# Designing a minibinder against a Flavobacteriaceae protein

The target is a cytochrome c domain-containing protein from unclassified Flavobacteriaceae.

Target sequence: MKLLIVGYILTLSGTAALLYQEKSKEESIVAGEEIYQDFCLQCHLTTGAGVSGVFPPLKNSDYLMNNIEKSIAGIKFGLKGEIIVNDEIYDGVMAKQGLDHEEIADVMNYILNQWGNSYDKQITHQQVREVQKSVLD

Starting binder sequence: FIAIKKIELKLKRRDKQIKENQKEFLKEIQKHNISDKQMKLIMSNTPIFEKLREKRIKKYKKELKIMRIRNIQIIIQIIQVLIIIIQIIQKW

Folding the sequences together gives this model.
Amino acid sequence: MKLLIVGYILTLSGTAALLYQEKSKEESIVAGEEIYQDFCLQCHLTTGAGVSGVFPPLKNSDYLMNNIEKSIAGIKFGLKGEIIVNDEIYDGVMAKQGLDHEEIADVMNYILNQWGNSYDKQITHQQVREVQKSVLD
Amino acid sequence: FIAIKKIELKLKRRDKQIKENQKEFLKEIQKHNISDKQMKLIMSNTPIFEKLREKRIKKYKKELKIMRIRNIQIIIQIIQVLIIIIQIIQKW
């Protein structure tokens, strides 16, 4: 009797531990694609190429790849002011999207690994949470 | 039941935010004196955006329906277990 109850409890605990698992990088990228399509595609287009002189490219973007924390802050708080992307000046406004921290992490993971971009780390929602608006100063 | 509510609230929030984002998108276009070539490029992506959004809305509605059916099945199973327990108690 007691051994069967202990065995049952152990199997329940083991099943619960297997179900609780952090999202993989690949799962984050898949979720990020949906967010990109809803919030980013109209400006940056399906190719991530943007519109020269209006909306900066994300595809092969030196700004994106060299300024990951600022890119996170730009999505989180909005981005305005002059930036230089691949030697071209962009001086528009990207309004904050109202995405939560997990959604921002997911879309960053998608963007960082699409259209020839490659980034070996995974952006996490904790990492997004810690990004402050002062990063944009 | 709580999970379904969270998904519905998340979808509602996203729909509102997408509409607000579209307004900001139009404001930004107006600022830049968009050329005809640039406008054609932007507008060529609009049907793709709308198609993908419709597909995603259908996907989530289907997922919510499946979750509701599953919750009903779980409630039925709980009731069946309670009936069996009551039958056991009545034998005592």
């Amino acid at each position: 009797m007691k051994l069967l109850i202990v065995g049952y409890i152990l199997t329940l605990s083991g099943t619960a531990a297997l179900l609780y698992q952090e999202k993989s990088k690949e799962e984050s990228i898949v979720a990020g694609e949906e967010i990109y399509q809803d919030f980013c595609l109209q400006c940056h287009l399906t190719t991530g190429a943007g519109v020269s002189g209006v909306f900066p490219p994300l595809k092969n973007s030196d700004y994106l790849m060299n300024n990951i924390e600022k890119s996170i802050a730009g999505i989180k708080f909005g981005l305005k002011g002059e930036i230089i992307v691949n030697d071209e000046i962009y001086d528009g406004v990207m309004a904050k999207q109202g995405l939560d921290h997990e959604e921002i992490a997911d879309v960053m993971n998608y963007i960082l690994n699409q259209w020839g971009n490659s980034y070996d780390k995974q952006i996490t929602h904790q990492q997004v949470r810690e990004v402050q608006k002062s990063v944009l100063d | 039941f709580i999970a379904i509510k969270k998904i519905e609230l998340k979808l509602k929030r996203r729909d509102k935010q997408i509409k607000e984002n579209q307004k900001e998108f139009l404001k930004e276009i107006q600022k830049h004196n968009i050329s005809d070539k640039q406008m054609k490029l932007i507008m060529s992506n609009t049907p793709i955006f709308e198609k993908l959004r419709e597909k995603r809305i259908k996907k989530y509605k289907k997922e919510l329906k499946i979750m509701r059916i599953r919750n009903i099945q779980i409630i039925i199973q709980i009731i069946q277990v309670l009936i069996i327990i009551i039958q056991i108690i009545q034998k005592w």

Every structure and every verdict on binding here is computed, not measured.

## The acidic patches and the residues around them

Trial 1 makes the binder swaps p.Arg14His, p.Thr46His, p.Leu52Tyr and p.Ile84Met, and predicted binding improves. Binder Tyr52 keeps leucine's contact with target Gln37, and its larger ring also reaches target Leu41. Binder His14 still lies against target Phe39, with a hydrogen bond to target Glu103 replacing the salt bridge. The other swaps make little or no contact, so Tyr52 and His14 are the likelier contributors, though neither is tested alone. All four go forward in the working design.

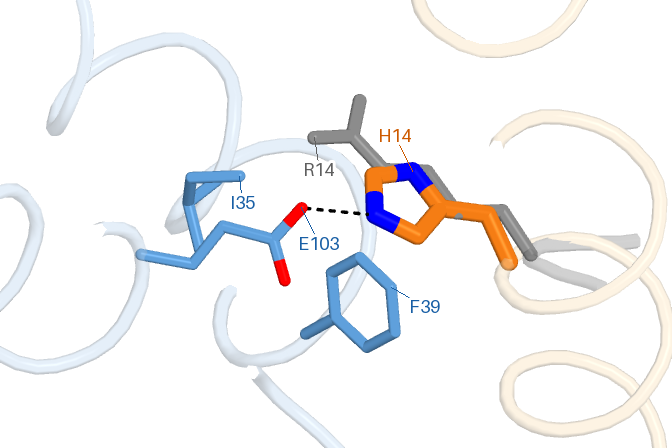
The p.Arg14His swap, with the old side chain gray, the new one orange, and target Ile35, Phe39 and Glu103 blue. In every panel, a dashed line is a polar contact in that particular model; a bond that most other predictions lack is treated as absent in the text.

With p.Ile18Leu, p.Phe25Asp and p.Arg56His, the trial 2 binder is predicted to hold the target far more loosely. Binder Asp25 keeps target Cys43 but loses target Gln42 and Phe55, while binder Leu18 loses target Asp38. Binder His56 hydrogen-bonds to that aspartate without arginine's salt bridge. Putting a charge beside nonpolar residues and removing an ion pair are both plausible costs.

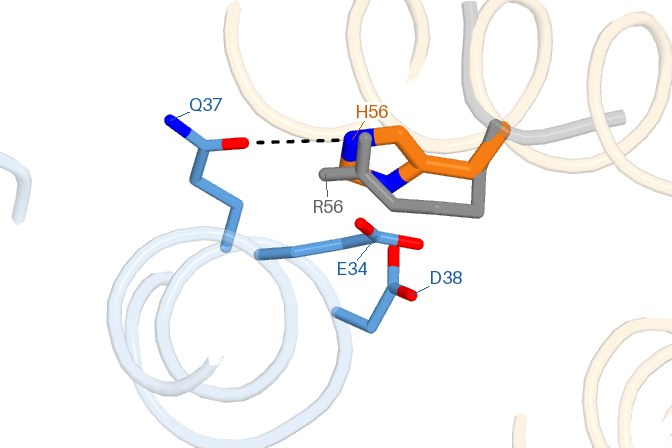
The p.Arg56His swap beside target Glu34, Gln37 and Asp38.

Incorporating p.Arg13Lys, p.Glu28Phe and p.Lys59Asn in trial 3 sharply reduces predicted affinity. Binder Lys13 still bonds to the backbone of target Gly98 but lacks arginine's salt bridges to target Asp100 and Glu103. Charge alone may not replace arginine's broad, forked tip. Binder Asn59 also loses the bridge to target Glu34, and binder Phe28 trades target Gly92 and Val93 for Val54.

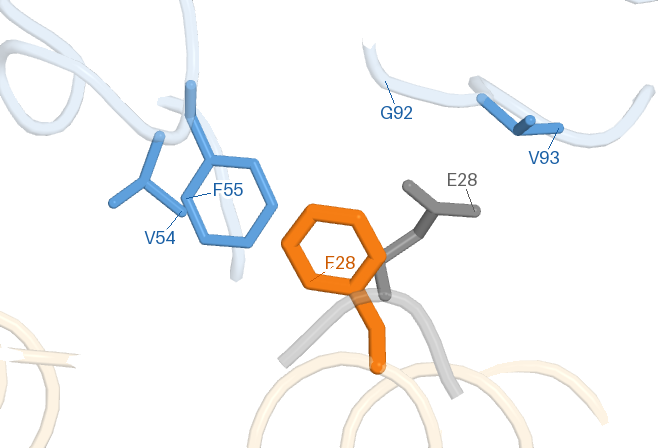
The p.Glu28Phe swap among target Val54, Phe55, Gly92 and Val93.

In trial 4, p.Asn45Ser, p.Arg53Asp and p.Arg56Lys are expected to make binding much weaker. The variant cannot be placed reliably, leaving only the old contacts to reason from. Binder Asn45 hydrogen-bonds to target Thr46, and binder Arg53 and Arg56 both pair with target Asp38. An aspartate at binder position 53 could turn that attraction into repulsion.

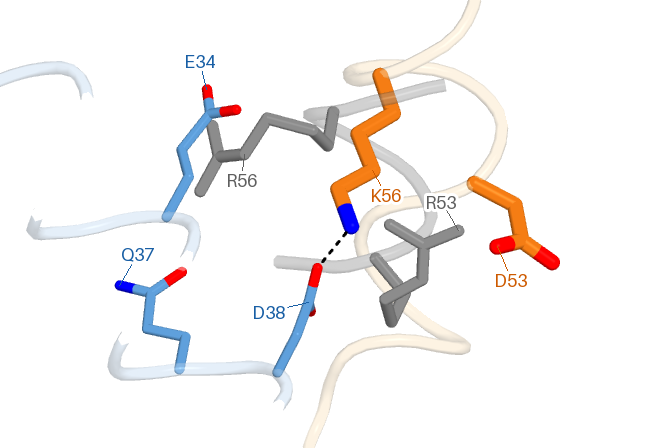
The p.Arg56Lys and p.Arg53Asp swaps with target Glu34, Gln37 and Asp38.

Trial 5 concerns p.Ile18Asp, p.Gln38Arg and p.Arg56Met, and modelled binding worsens greatly. Again no dependable arrangement emerges. In the working design, binder Ile18 and Arg56 both touch target Asp38, so these swaps may crowd that acid with another while removing a positive partner. Binder Gln38's hydrogen bond to the backbone of target Ser52 is also at risk.

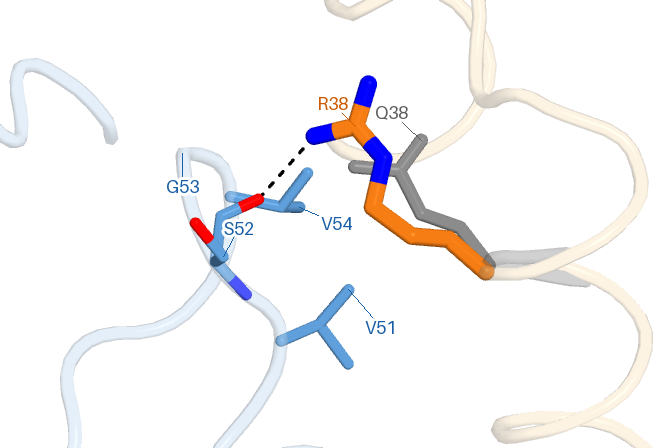
The p.Gln38Arg swap with target Val51, Ser52, Gly53 and Val54.

As for p.Asn21Asp, p.Lys31Pro and p.Ile42Val in trial 6, the prediction is a far looser complex. Binder Asp21 loses asparagine's hydrogen bond to target Gln97, and the shorter binder Val42 only grazes target Val51. Binder Lys31 hardly meets the target, but proline there lacks a backbone NH and could distort the first helix.

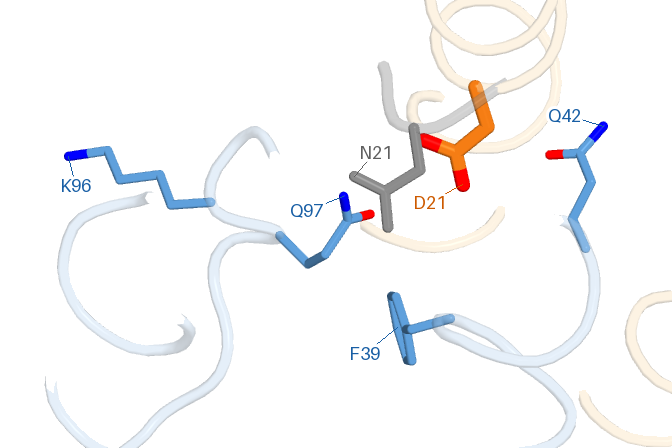
The p.Asn21Asp swap near target Phe39, Gln42, Lys96 and Gln97.

## The target helix around Asp38

Introducing p.His14Asn, p.Phe49Trp and p.Arg56Tyr in trial 7 greatly lowers computed affinity. Binder Tyr56 preserves arginine's packing and its hydrogen bond to target Gln37, but cannot form the salt bridge to target Asp38. Binder Asn14 loses the bond to target Glu103, while binder Trp49 gains one to the backbone of target Asp38. Filling the space may not suffice where the target presents a charge.

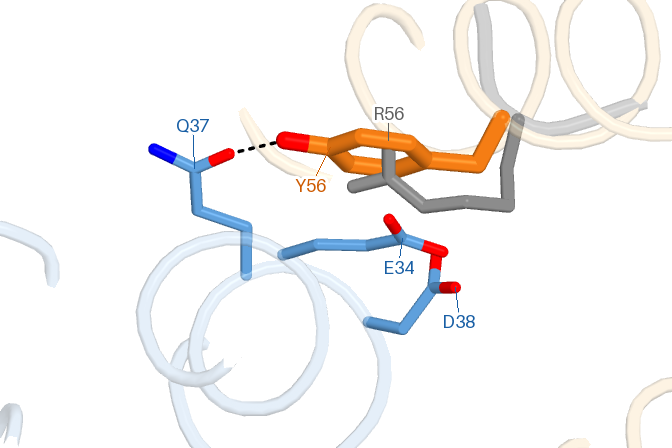
The p.Arg56Tyr swap facing target Glu34, Gln37 and Asp38.

There is reason to expect much weaker binding from trial 8's p.His14Gln, p.Gln38Asn, p.Leu41Tyr and p.Phe49Tyr. Binder Gln14 keeps histidine's contacts, and binder Tyr41 adds target Val51. However, binder Asn38, one carbon shorter than glutamine, misses the backbone of target Ser52. Binder Tyr49 gains a bond to the backbone of target Asp38 but leaves target Gln42, and nearby contacts with target Thr46 are lost. The second helix may be seated less well.

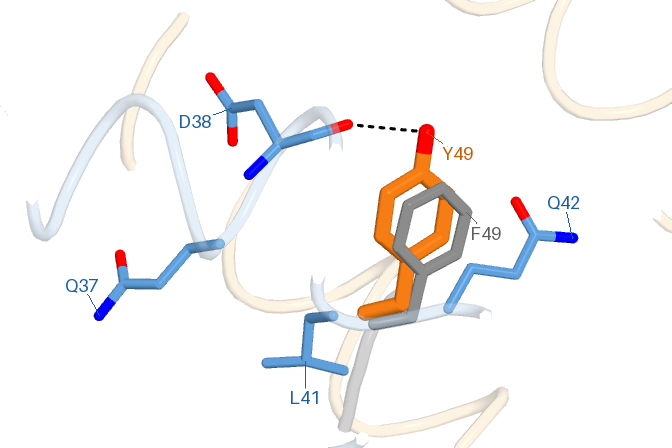
The p.Phe49Tyr swap beside target Gln37, Asp38, Leu41 and Gln42.

Trial 9 tests p.His14Ile, p.Gln22Tyr, p.Gln38Val and p.Tyr52Ser, and predicted binding falls steeply. Binder Ile14 and Val38 have nonpolar side chains and give up the hydrogen bonds to target Glu103 and Ser52. Binder Ser52 bonds to target Gln37 and Asp38 but no longer reaches target Leu41. These losses appear to outweigh the new bonds and binder Tyr22's packing against target Gln42.

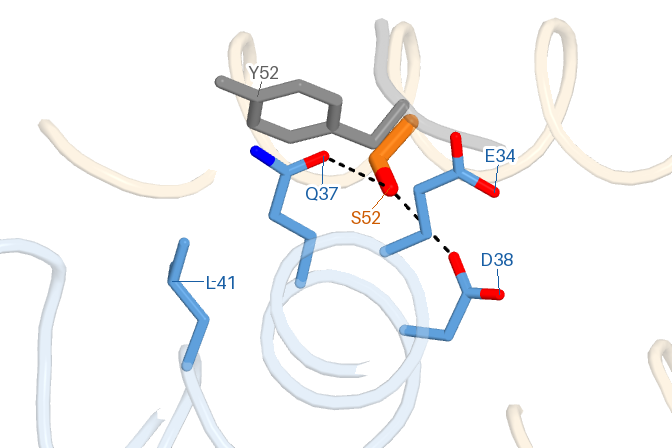
The p.Tyr52Ser swap with target Glu34, Gln37, Asp38 and Leu41.

Carrying p.Phe49His, p.Arg53Asn, p.Arg56Lys and p.Gln77Leu, the trial 10 binder is modelled as binding far more loosely. Binder Asn53 loses the salt bridge to target Asp38. Binder Lys56 keeps its own bridge but sheds target Glu34 and Gln37, again suggesting that lysine only partly replaces arginine. Binder His49 loses target Gln42, while binder position 77 has little contact to lose.

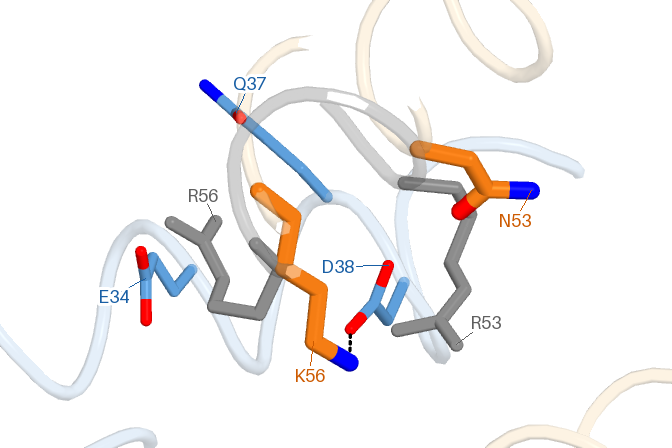
The p.Arg56Lys and p.Arg53Asn swaps near target Glu34, Gln37 and Asp38.

Adding p.Lys10His, p.Arg13Tyr, p.Phe49Tyr and p.Arg56Tyr in trial 11 cuts predicted affinity severely. The variant's placement is too uncertain to read new contacts. Replacing binder Arg13 and Arg56 removes positive partners from both acidic patches, target Asp100 and Glu103 on one side and target Asp38 on the other, which may explain the result.

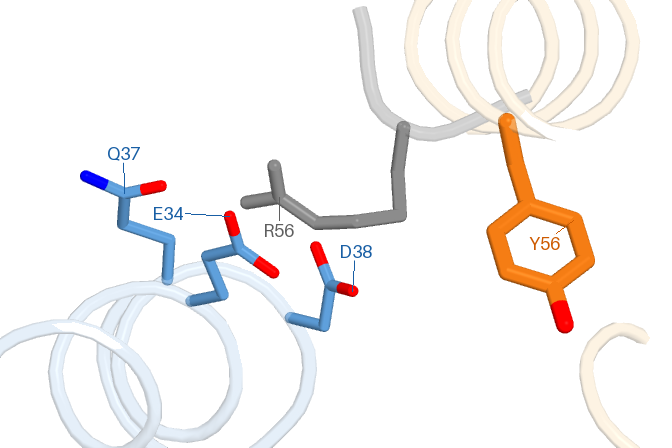
The p.Arg56Tyr swap, with the variant laid onto the earlier design's pose, beside target Glu34, Gln37 and Asp38.

## Target Phe39, Gln42 and the flanking loops

In trial 12, p.His14Arg, p.Asn21Phe, p.Phe25Ser and p.Arg56Tyr are expected to weaken binding greatly. The binder shifts on the target, and binder Arg14 takes over target Asp100 and Glu103 from binder Arg13. Binder Phe21 finds target Phe39, Ala95 and Gln97, but binder Ser25 loses all of phenylalanine's packing and binder Tyr56 leaves the patch around target Asp38. The new contacts seem a poor exchange for the old arrangement.

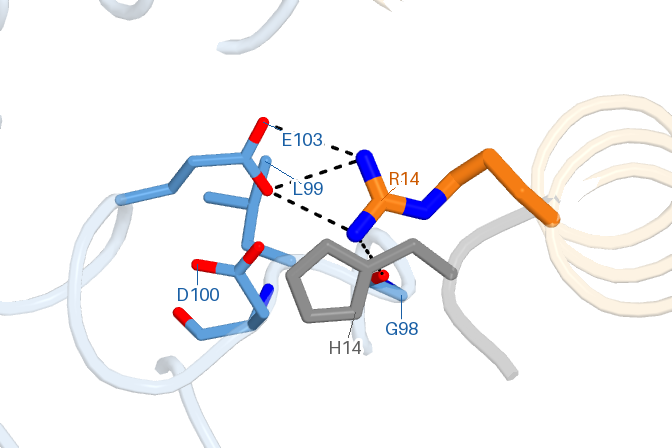
The p.His14Arg swap, with the old binder laid onto the new pose, near target Gly98, Leu99, Asp100 and Glu103.

Trial 13 combines p.Glu28Thr, p.His32Tyr, p.Phe49Gln and p.Arg53Asn, and computed binding becomes much worse. Binder Gln49 hydrogen-bonds to the target backbone at Asp38, Leu41 and Gln42, as binder Tyr32 does at target Asp91 and Gly92. Meanwhile binder Asn53 loses the bridge to target Asp38, and binder Thr28 keeps only target Phe55. Extra hydrogen bonds may repay little, because polar groups must first give up their bonds to water.

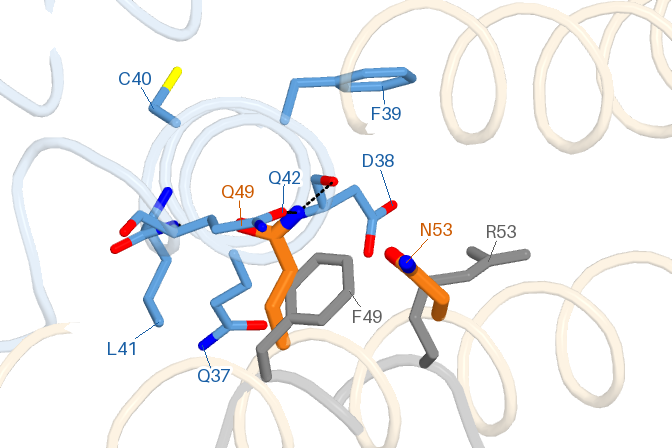
The p.Phe49Gln and p.Arg53Asn swaps along target Gln37 through Gln42.

With p.Glu28Val, p.Ile42Leu, p.Phe49Leu and p.Tyr52Met, trial 14 gives a far looser predicted hold. Binder Val28 keeps only target Phe55, which binder Leu42 now also touches. Binder Leu49 moves from target Asp38 to Leu41, which binder Met52 fails to reach, and binder Asn45 and Ile48 lose their hold on target Thr46. Removing both rings may unsettle the second helix.

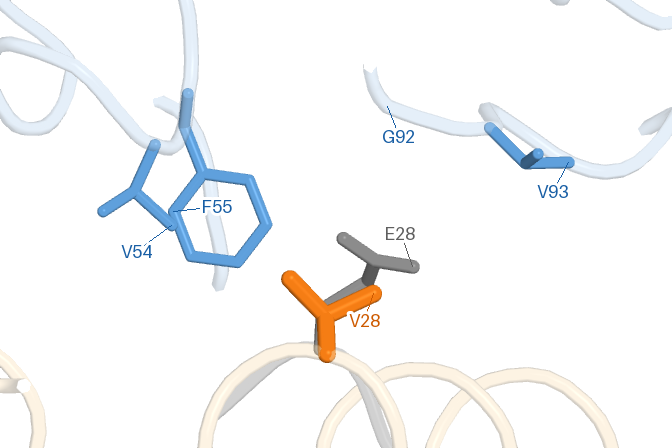
The p.Glu28Val swap among target Val54, Phe55, Gly92 and Val93.

Incorporating p.His14Trp, p.Phe25Val, p.Ile48Ala and p.Lys59His in trial 15 reduces predicted affinity. Binder Trp14 keeps histidine's partners and adds target Ile35 and Asp38. But binder Val25 retains only target Cys43, binder Ala48 scarcely reaches target Thr46, and binder His59 loses the bridge to target Glu34. One better-covered site apparently cannot offset the thinner contact elsewhere.

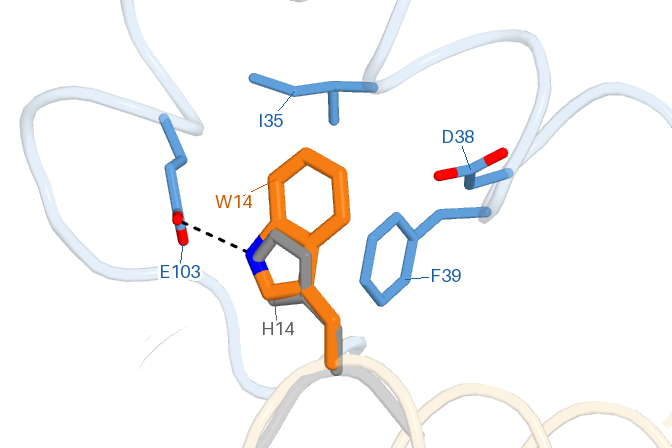
The p.His14Trp swap beside target Ile35, Asp38, Phe39 and Glu103.

There is reason to expect that trial 16's p.Gln22Thr, p.Phe25Leu and p.Glu28Gln make binding stronger. Binder Thr22 hydrogen-bonds to target Gln42, which glutamine only brushes, and binder Asn21 regains a bond to the backbone of target Phe39. Binder Leu25 leaves target Gln42 but, unlike aspartate, serine or valine, spans target Cys43 and Phe55. Binder Gln28 loses target Gly92 and Val93, suggesting those contacts are dispensable and may not explain the earlier setbacks. No swap can take sole credit, and all three join the working design.

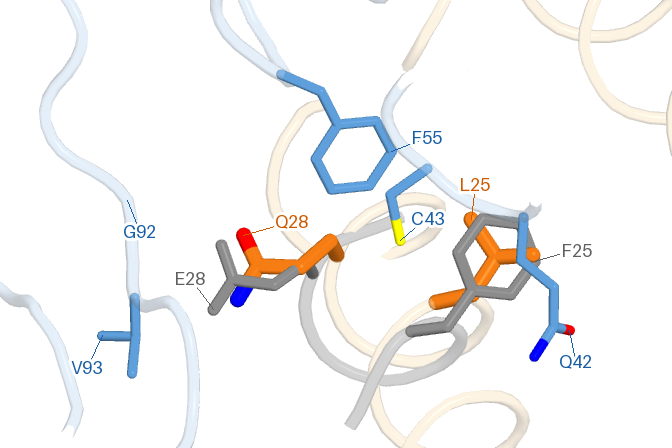
The p.Phe25Leu and p.Glu28Gln swaps with target Gln42, Cys43, Phe55, Gly92 and Val93.

Trial 17 makes p.Asn45His, p.Phe49His and p.Trp92Phe, and predicted binding holds about level. Binder His45 still touches target Leu45 and hydrogen-bonds to target Thr46. Binder His49 preserves ring packing against target Asp38 and Gln42 and adds a backbone bond, while binder position 92 stays clear of the target. The histidines seem to do much the same jobs as their predecessors, and the working design is unchanged.

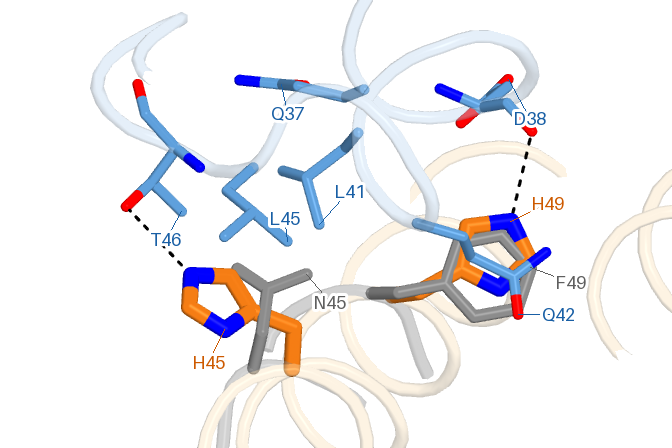
The p.Asn45His and p.Phe49His swaps near target Asp38, Leu41, Gln42, Leu45 and Thr46.

As for p.His14Phe, p.Glu24Gln and p.Phe49Trp in trial 18, the binder is predicted to bind more loosely. Binder Phe14 lies against target Asp38 and Phe39 but cannot hydrogen-bond to target Glu103. Binder Ile18 loses its packing, perhaps displaced by the ring, and binder Arg13 loses its bridge to target Asp100. New bonds from binder Gln24 and Trp49 to the target backbone do not appear to compensate.

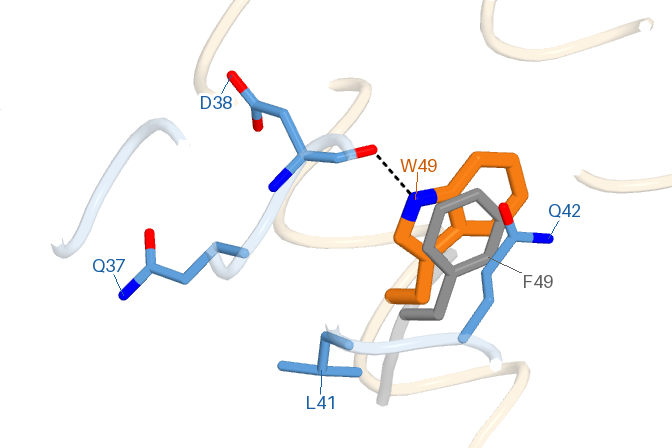
The p.Phe49Trp swap beside target Gln37, Asp38, Leu41 and Gln42.

## The whole interface

The best predicted design comes from trial 16 and carries p.Arg14His, p.Gln22Thr, p.Phe25Leu, p.Glu28Gln, p.Thr46His, p.Leu52Tyr and p.Ile84Met. Its interface is modelled with confidence, and it is expected to bind better than the start.

Final binder sequence: FIAIKKIELKLKRHDKQIKENTKELLKQIQKHNISDKQMKLIMSNHPIFEKYREKRIKKYKKELKIMRIRNIQIIIQIIQVLIMIIQIIQKW

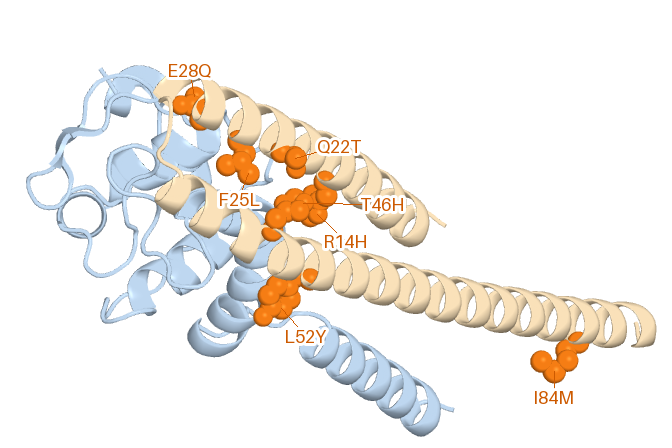
The whole final complex, with the target pale blue, the binder pale orange, and side chains that differ from the start as orange spheres.

The predictions favor positive side chains facing both acidic patches. Binder Arg13 pairs with target Asp100 and Glu103, while binder Arg53, Arg56 and Lys59 cover target Glu34 and Asp38. Every trial replacing one of these arginines, even with lysine, has much weaker predicted binding, although other swaps always come along.

For packing, they favor a nonpolar side chain at binder position 25 that spans target Cys43 and Phe55, isoleucine at 18 against target Phe39, and tyrosine at 52 reaching target Leu41. Binder position 49 suits phenylalanine, with histidine tolerated in one combination. For hydrogen bonds, they favor binder His14, Thr22, Gln38 and Asn45, facing target Glu103, Gln42, Ser52 and Thr46 respectively, with histidine also accepted at binder position 45.

They argue against aspartate at binder positions 18, 21, 25 and 53, proline within the first helix, and very small side chains at packing sites. Above all, they favor keeping the established salt bridges and packing over trading them for extra contacts elsewhere.